The target was a universal stress protein from Deinococcus.

Target sequence: MTHLEPSTPRSGFARIAVGIDFSPSSQHALDVARTRFPGADIRLLHVTDARVTATPDLMGGMTPSLPDSGLLQAMEHADAGRLNELLMDNEDAELLIGDPVTGLLDASQRWAADLLVVGTHAKGPLEHFFLGSTAEKLVARSPIPVLTVRLGR

Starting minibinder sequence: QEPLLIDPDDPDILPPGPPRGASPEERRAFVKFHRRLNEELMREKPKSEEEFKAILRRVYEELMREVEEVRRREAQ

Co-folded model of the target and the binder:
């Protein structure tokens, strides 16, 4: 005769990684993960994208470059603060630097996540219905299911 | 566990990626599904949840037929 419920998740999703880029859609994805999968452990993952420092080349294109260590530290510090504002007491977070797709997949695998939840990156009049290129790449490469959450309506 | 769940009746949840351990052929089907869904959304430009669900259902059925056939071949 036991009243206590098990402390471990009962579904196939025990560890859920949520990709955070601080957009409204990623914040909604976090809300969906929290409400749809009660009892699962949630880890917030953010990748500070080193490619945002790309340098224009002589042909009018962009040449990616790695920022120096001081700039990366400043970007990482700012992102860590923003990430901490989203955390709930029973959650944790991991901050990464690099390519968003590779970073999310590597962190998810290291933590043994069962599910990766991300928001859409779509912009414009079809934002409500679009899946971004990051989501397509995650679908192509992820060894675990990727759940894509659009900005809710 | 088979955590692959696409629910075309949930307007907040778009198609997930393939489940853990999916074969290369199964993964290609999910990439194709994702691409097809975006193409249909761009072409039809749905204006309501009901229109969106109809598109998702249509493309989802194509995915499930392809996935089931891949799984049948690989189970032999």
């Amino acid at each position: 005769m036991t009243h206590l419920e098990p402390s471990t998740p009962r579904s196939g999703f025990a560890r859920i990684a949520v990709g955070i880029d601080f957009s409204p859609s990623s914040q909604h994805a976090l809300d969906v993960a929290r409400t749809r999968f009660p009892g699962a452990d949630i880890r917030l993952l953010h990748v500070t994208d080193a490619r945002v420092t790309a340098t224009p080349d002589l042909m009018g294109g962009m040449t990616p470059s790695l920022p120096d260590s001081g700039l990366l530290q400043a970007m990482e510090h700012a992102d860590a603060g923003r990430l901490n504002e989203l955390l709930m007491d029973n959650e944790d977070a991991e901050l990464l630097i690099g390519d968003p797709v590779t970073g999310l997949l590597d962190a998810s695998q290291r933590w043994a996540a069962d599910l990766l939840v991300v928001g859409t990156h779509a912009k414009g009049p079809l934002e409500h219905f679009f899946l971004g290129s990051t989501a397509e790449k995650l679908v192509a490469r992820s060894p675990i299911p990727v759940l894509t959450v659009r900005l809710g309506r | 566990q088979e955590p692959l769940l696409i629910d075309p009746d949930d307007p907040d949840i778009l198609p997930p990626g393939p489940p853990r351990g999916a074969s290369p052929e199964e993964r290609r089907a999910f990439v194709k599904f994702h691409r097809r869904l975006n193409e249909e959304l761009m072409r039809e430009k749905p204006k309501s949840e009901e229109e969106f669900k109809a598109i998702l259902r249509r493309v989802y059925e194509e995915l499930m037929r392809e996935v089931e056939e891949v799984r049948r071949r690989e189970a032999q």

All structures and binding outcomes described here were predicted by computation, and none was measured in an assay.

The first trial made the substitution N38->I in the binder's first helix, where the asparagine lay against target L131 and hydrogen-bonded to its backbone. The variant was predicted to bind worse than the starting design. It could not be placed reliably on the target, perhaps because an isoleucine side chain cannot supply that hydrogen bond.

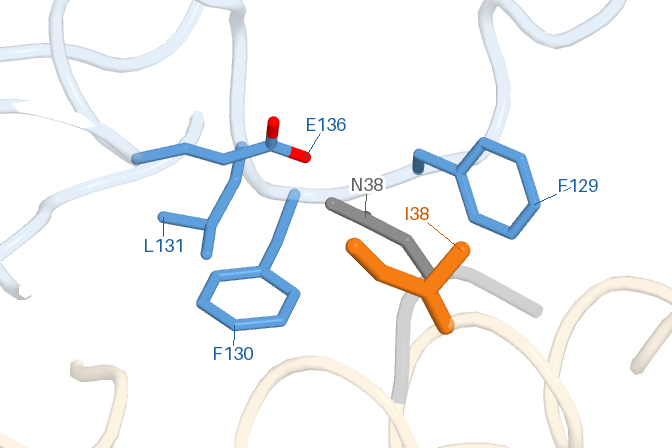
N38->I beside target F129, F130, L131 and E136, with the old side chain gray, the new one orange and target residues blue. Here and below, any dashes link polar atoms that lie close in one sampled model; the description keeps to bonds found in a majority of the models.

Next came R27->W in the same helix, replacing an arginine that hydrogen-bonded to the backbone of target S142. The calculation disfavored it, and no dependable binding mode emerged. A rigid indole probably could not reproduce the reach of arginine's flexible, polar side chain.

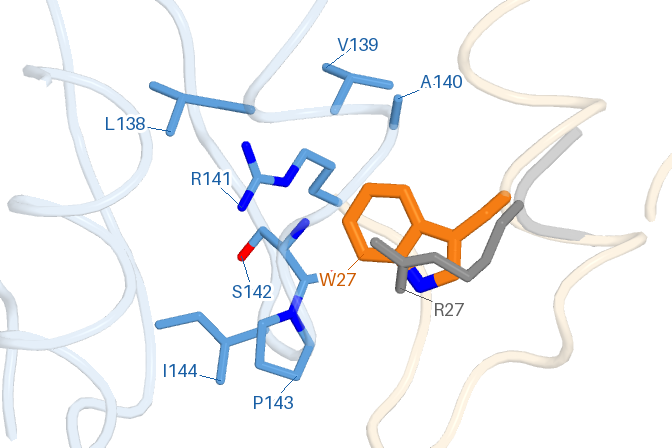
R27->W, laid onto the earlier design's pose, with target residues L138 to I144.

L41->G removed a first-helix side chain that rested on target F129. This design came out ahead in the prediction and became the running best. The glycine only grazed F129, while elsewhere binder D12 gained a salt bridge to target R150. Removing the leucine may have let the binder settle differently.

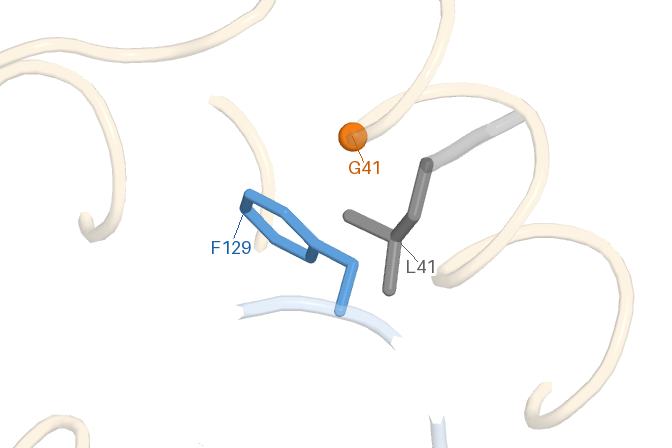
L41->G beside target F129.

With G41 carried forward, P16->F altered a loop proline that contacted target L147. The result was inferior by the score. Phenylalanine reached target L115 as well as L147, but binder R27 lost contact with target A140, and binder V31 with target V139. Accommodating the ring may have displaced the first helix.

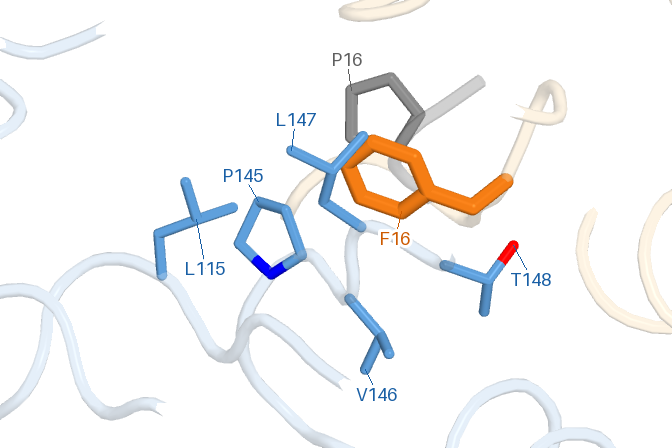
P16->F with target L115 and P145 to T148.

In the same loop, P18->M replaced a proline lying against target V139. Predicted binding was far worse than for the running best, and the complex was left uncertain. The proline may have both fitted this surface and held the loop in shape.

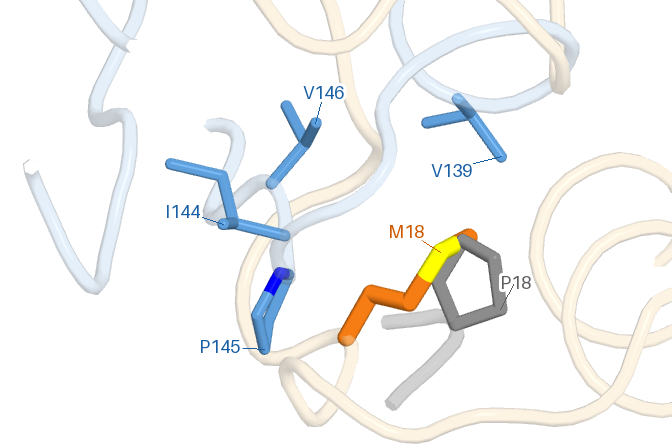
P18->M, superimposed on the earlier pose, with target V139 and I144 to V146.

The sixth trial combined L14->P and R27->V. Binder L14 touched target L131 and T148 and formed a backbone hydrogen bond with the latter; binder R27 met target A140 and bonded to the backbone of V139 and S142. The pair came out far behind in the prediction, with no trustworthy placement. Proline lacks a backbone NH and valine has no polar side chain, so either could have been responsible.

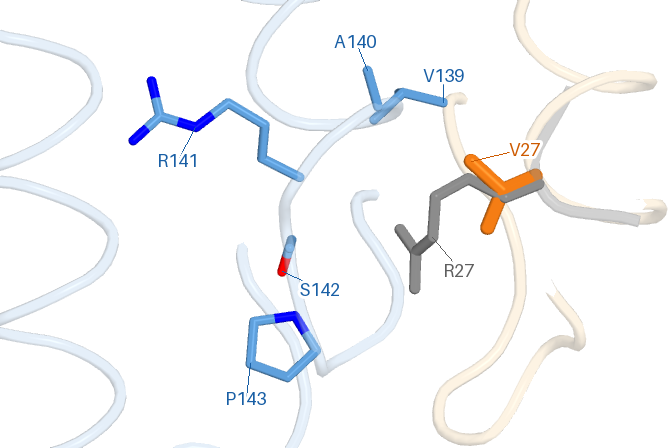
R27->V, laid onto the earlier pose, with target V139 to P143.

D7->L and D12->W together removed loop aspartates that formed salt bridges with target R36 and R150, respectively. The variant was predicted to bind worse. Binder L7 found no lasting partner, while W12 kept the backbone hydrogen bond to target R150 and touched G152. Binder L14 also lost its packing against target L131 and T148. Lost charge pairing was a plausible cause, though neither substitution was tested alone.

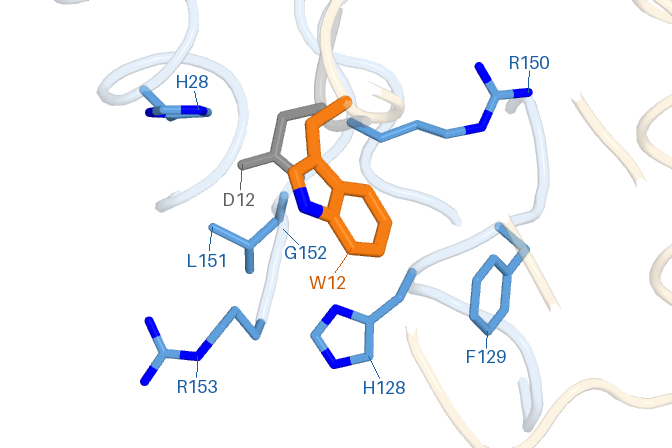
D12->W with target H28, H128, F129 and R150 to R153.

N38->V returned to the asparagine that, in the running best, contacted target F130 and L131 and bonded to the L131 backbone. It was strongly disfavored by the calculation and yielded no convincing complex. Like isoleucine, valine is nonpolar and β-branched, so both may have sacrificed the hydrogen bond while straining the helix.

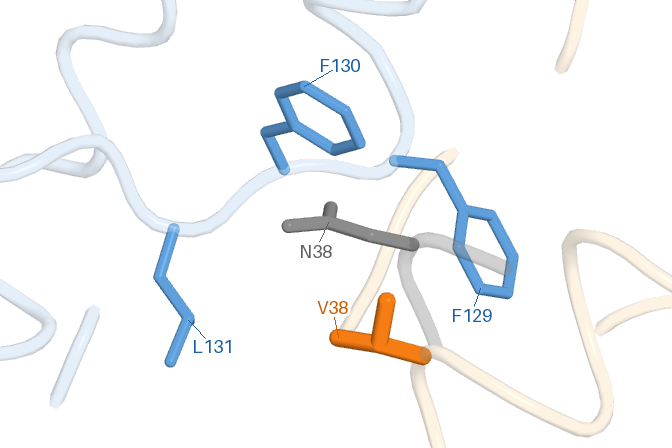
N38->V beside target F129, F130 and L131.

R20->Y changed a loop arginine that only brushed target A113, D114 and P143 to P145. It was far inferior by the score, and its position on the target was unresolved. Such light contacts hardly explained the size of the effect, although attraction to target D114, a salt-bridge partner in the starting design, may have mattered.

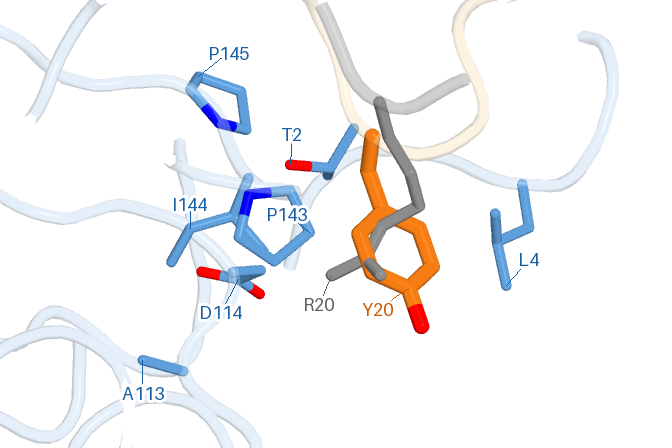
R20->Y with target residues including A113, D114 and P143 to P145.

D12->P replaced the aspartate that held target R150 through both a salt bridge and a backbone hydrogen bond. The design came out behind in the prediction. Proline made no persistent target contact, consistent with its having neither a charge nor a backbone NH.

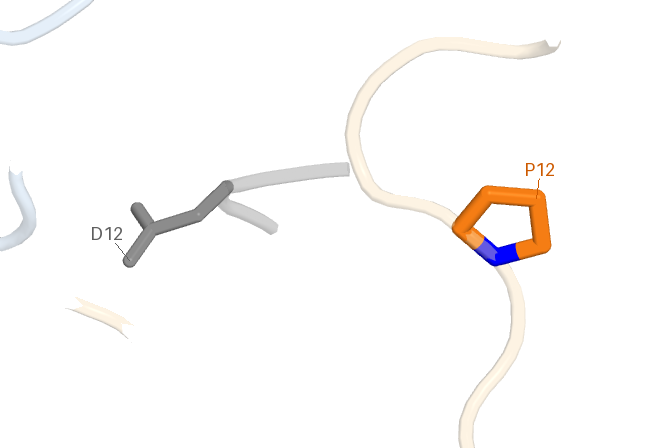
D12->P, with the old binder laid onto the new pose and no target residue near enough to draw.

The eleventh trial, E2->P, concerned a residue near the binder's N terminus that had no stable contact with the target. The variant was predicted to bind far better and became the running best. Proline made no stable contact either, so the contacts did not explain the gain. A stiffer terminus or the removal of a negative charge might have contributed.

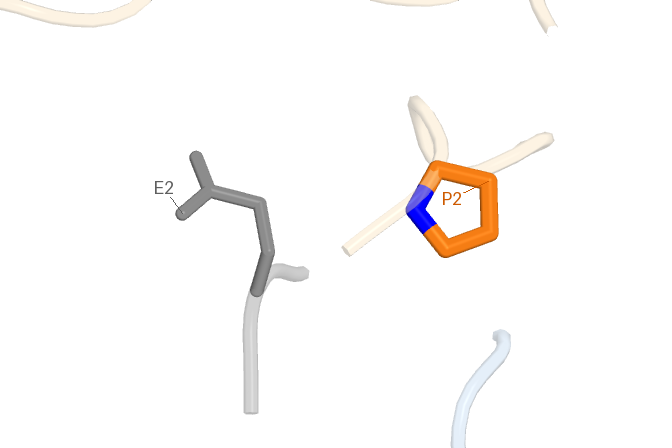
E2->P, with the old binder superimposed on the new pose and no target residue within drawing range.

On the design now carrying P2 and G41, L4->Y changed another loop residue without a regular target partner. The calculation strongly disfavored it. Tyrosine likewise stayed unengaged, while binder D12 gained a hydrogen bond and packing with target H28, and binder R35 gained contact with target E136. These additions left the loss unexplained.

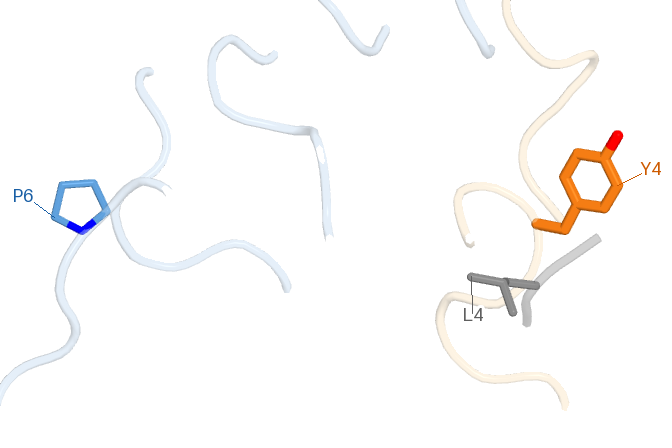
L4->Y near target P6.

P16->L and H34->Y were then made together. The loop proline contacted target L147, while the first-helix histidine lay against target L131 and V139 and hydrogen-bonded to T148. The combination was superior by the score, and both were carried forward in the running best. Leucine spanned target F13, P145 and L147, and tyrosine rested on L131, V139 and T148. Binder R35 gained packing and a salt bridge with target E136, and binder D12 a hydrogen bond to target H28, although binder V31 lost target V139. Broader hydrophobic coverage may have helped, but the credit could not be divided.

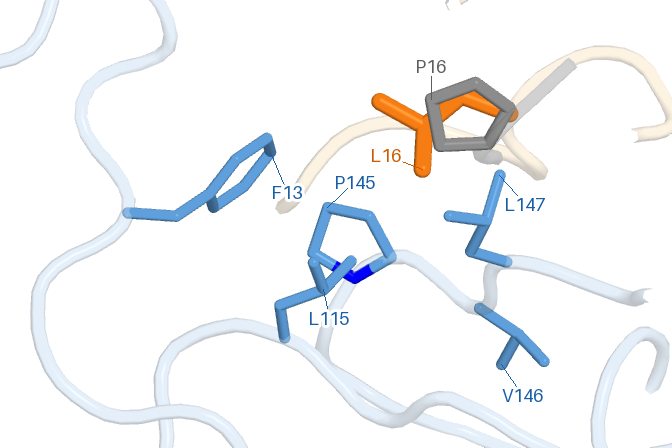
P16->L with target F13, L115 and P145 to L147.

L16->I exchanged the leucine touching target F13, P145 and L147 for its isomer. It fell far behind in the prediction. Isoleucine kept F13 and L147 but missed P145; binder I6 also lost target F37 and L147, and binder D7 its packing against target R36. Together with the phenylalanine result, this suggested that shape mattered here more than hydrophobicity alone.

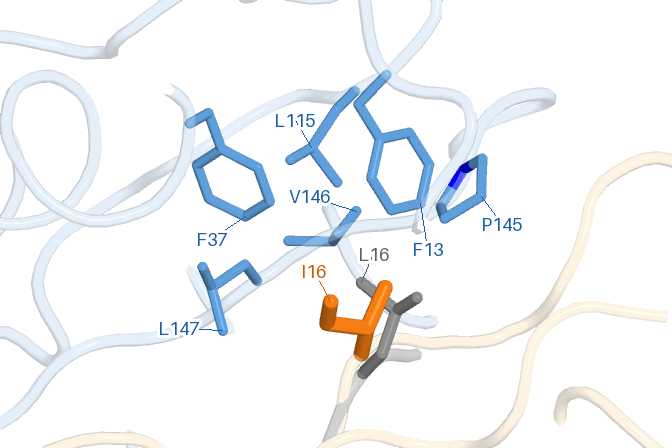
L16->I with target F13, F37, L115 and P145 to L147.

D10->P replaced a loop aspartate that was salt-bridged to target R36. This variant was predicted to bind far worse. Proline had no sustained target contact, binder I6 lost target F37, and binder R35 lost its packing against target E136. The missing charge and a constrained backbone could both have contributed.

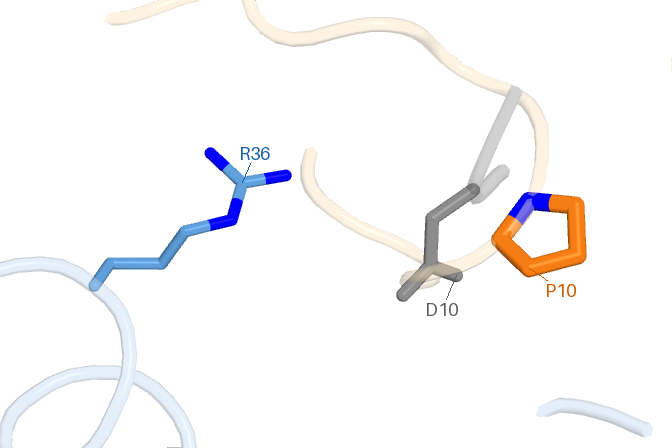
D10->P beside target R36.

Y34->F and F52->Y removed a hydroxyl from one binder ring and added one to another. Y34 contacted target L131, V139 and T148, and F52, in the second helix, contacted target F129 and R150. The pair was far inferior by the score. Binder F34 lost target T148, whereas Y52 kept the same partners. This hinted at a role for the hydroxyl at position 34, but a penalty at position 52 could not be excluded.

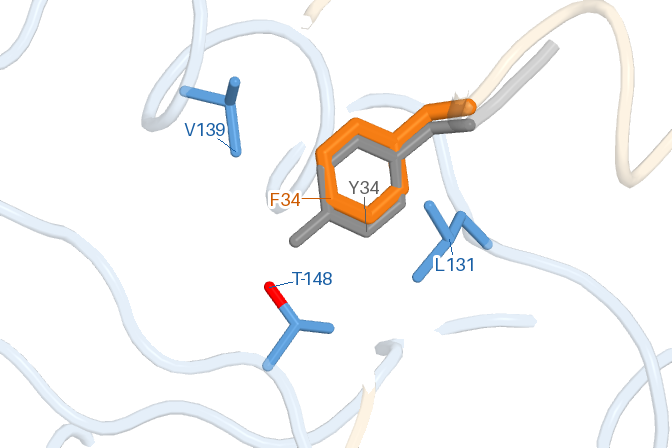
Y34->F with target L131, V139 and T148.

R20->F revisited the arginine skimming target A113, D114 and P143 to P145. It was heavily disfavored by the calculation, which found no reliable bound arrangement. Since tyrosine had fared similarly, this loop position may need a flexible, positively charged side chain.

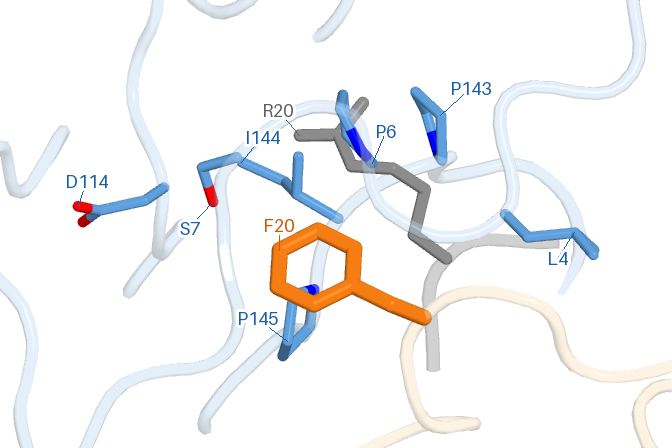
R20->F with target residues including D114 and P143 to P145.

L14->V and R27->Q changed the leucine that touched target T148 and paired with its backbone, and the arginine that engaged target V139, A140 and S142. Predicted binding was far worse, with no well-defined complex. Both replacements are shorter and glutamine is uncharged, so lost reach or charge may have mattered, but their effects were not separated.

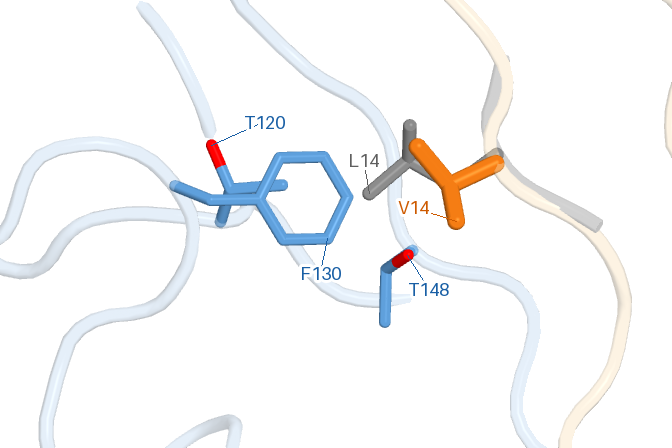
L14->V with target T120, F130 and T148.

The best design overall came from the thirteenth trial. It carried E2->P, P16->L, H34->Y and L41->G, and was predicted to bind far better than the starting design, with a confidently modelled interface.

Final sequence: QPPLLIDPDDPDILPLGPPRGASPEERRAFVKFYRRLNEEGMREKPKSEEEFKAILRRVYEELMREVEEVRRREAQ

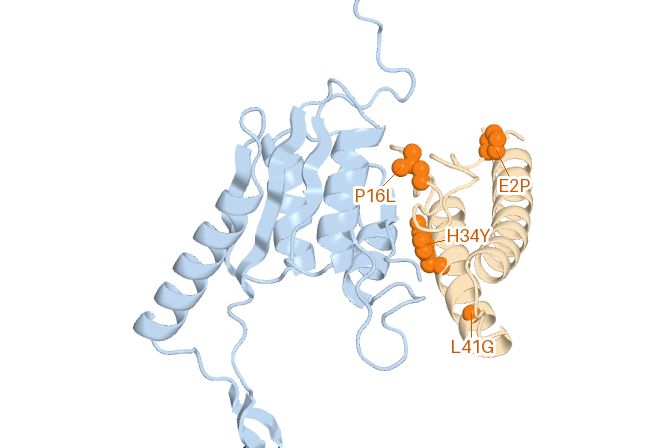
The final complex, with the target pale blue, the binder pale orange and side chains that differ from the start as orange spheres.

The predictions favored a binder whose extended loop paired backbone to backbone with the target, binder D12, L14 and G17 meeting target R150, T148 and V146, respectively. Acidic side chains complemented the target's arginines, with binder D7 and D10 at R36, and binder D12 and E49 at R150. Nonpolar binder I6, I13 and L16 covered the patch around target L147, and binder P18 met target V139.

From the helices, the favored design offered a long hydrogen-bond donor at R27, a small amide at N38 for the target L131 backbone, and a positive charge at R35 for target E136. Tyrosine at 34 was favored in combination with leucine at 16. Binder M42, P46 and F52 covered target F129 and F130, while glycine at 41 and proline at 2 helped with little or no direct contact.

The calculations argued against aromatic rings at binder positions 4, 16, 20 and 27, β-branched side chains at 16 and 38, methionine at 18, and proline in place of the aspartates at 10 and 12.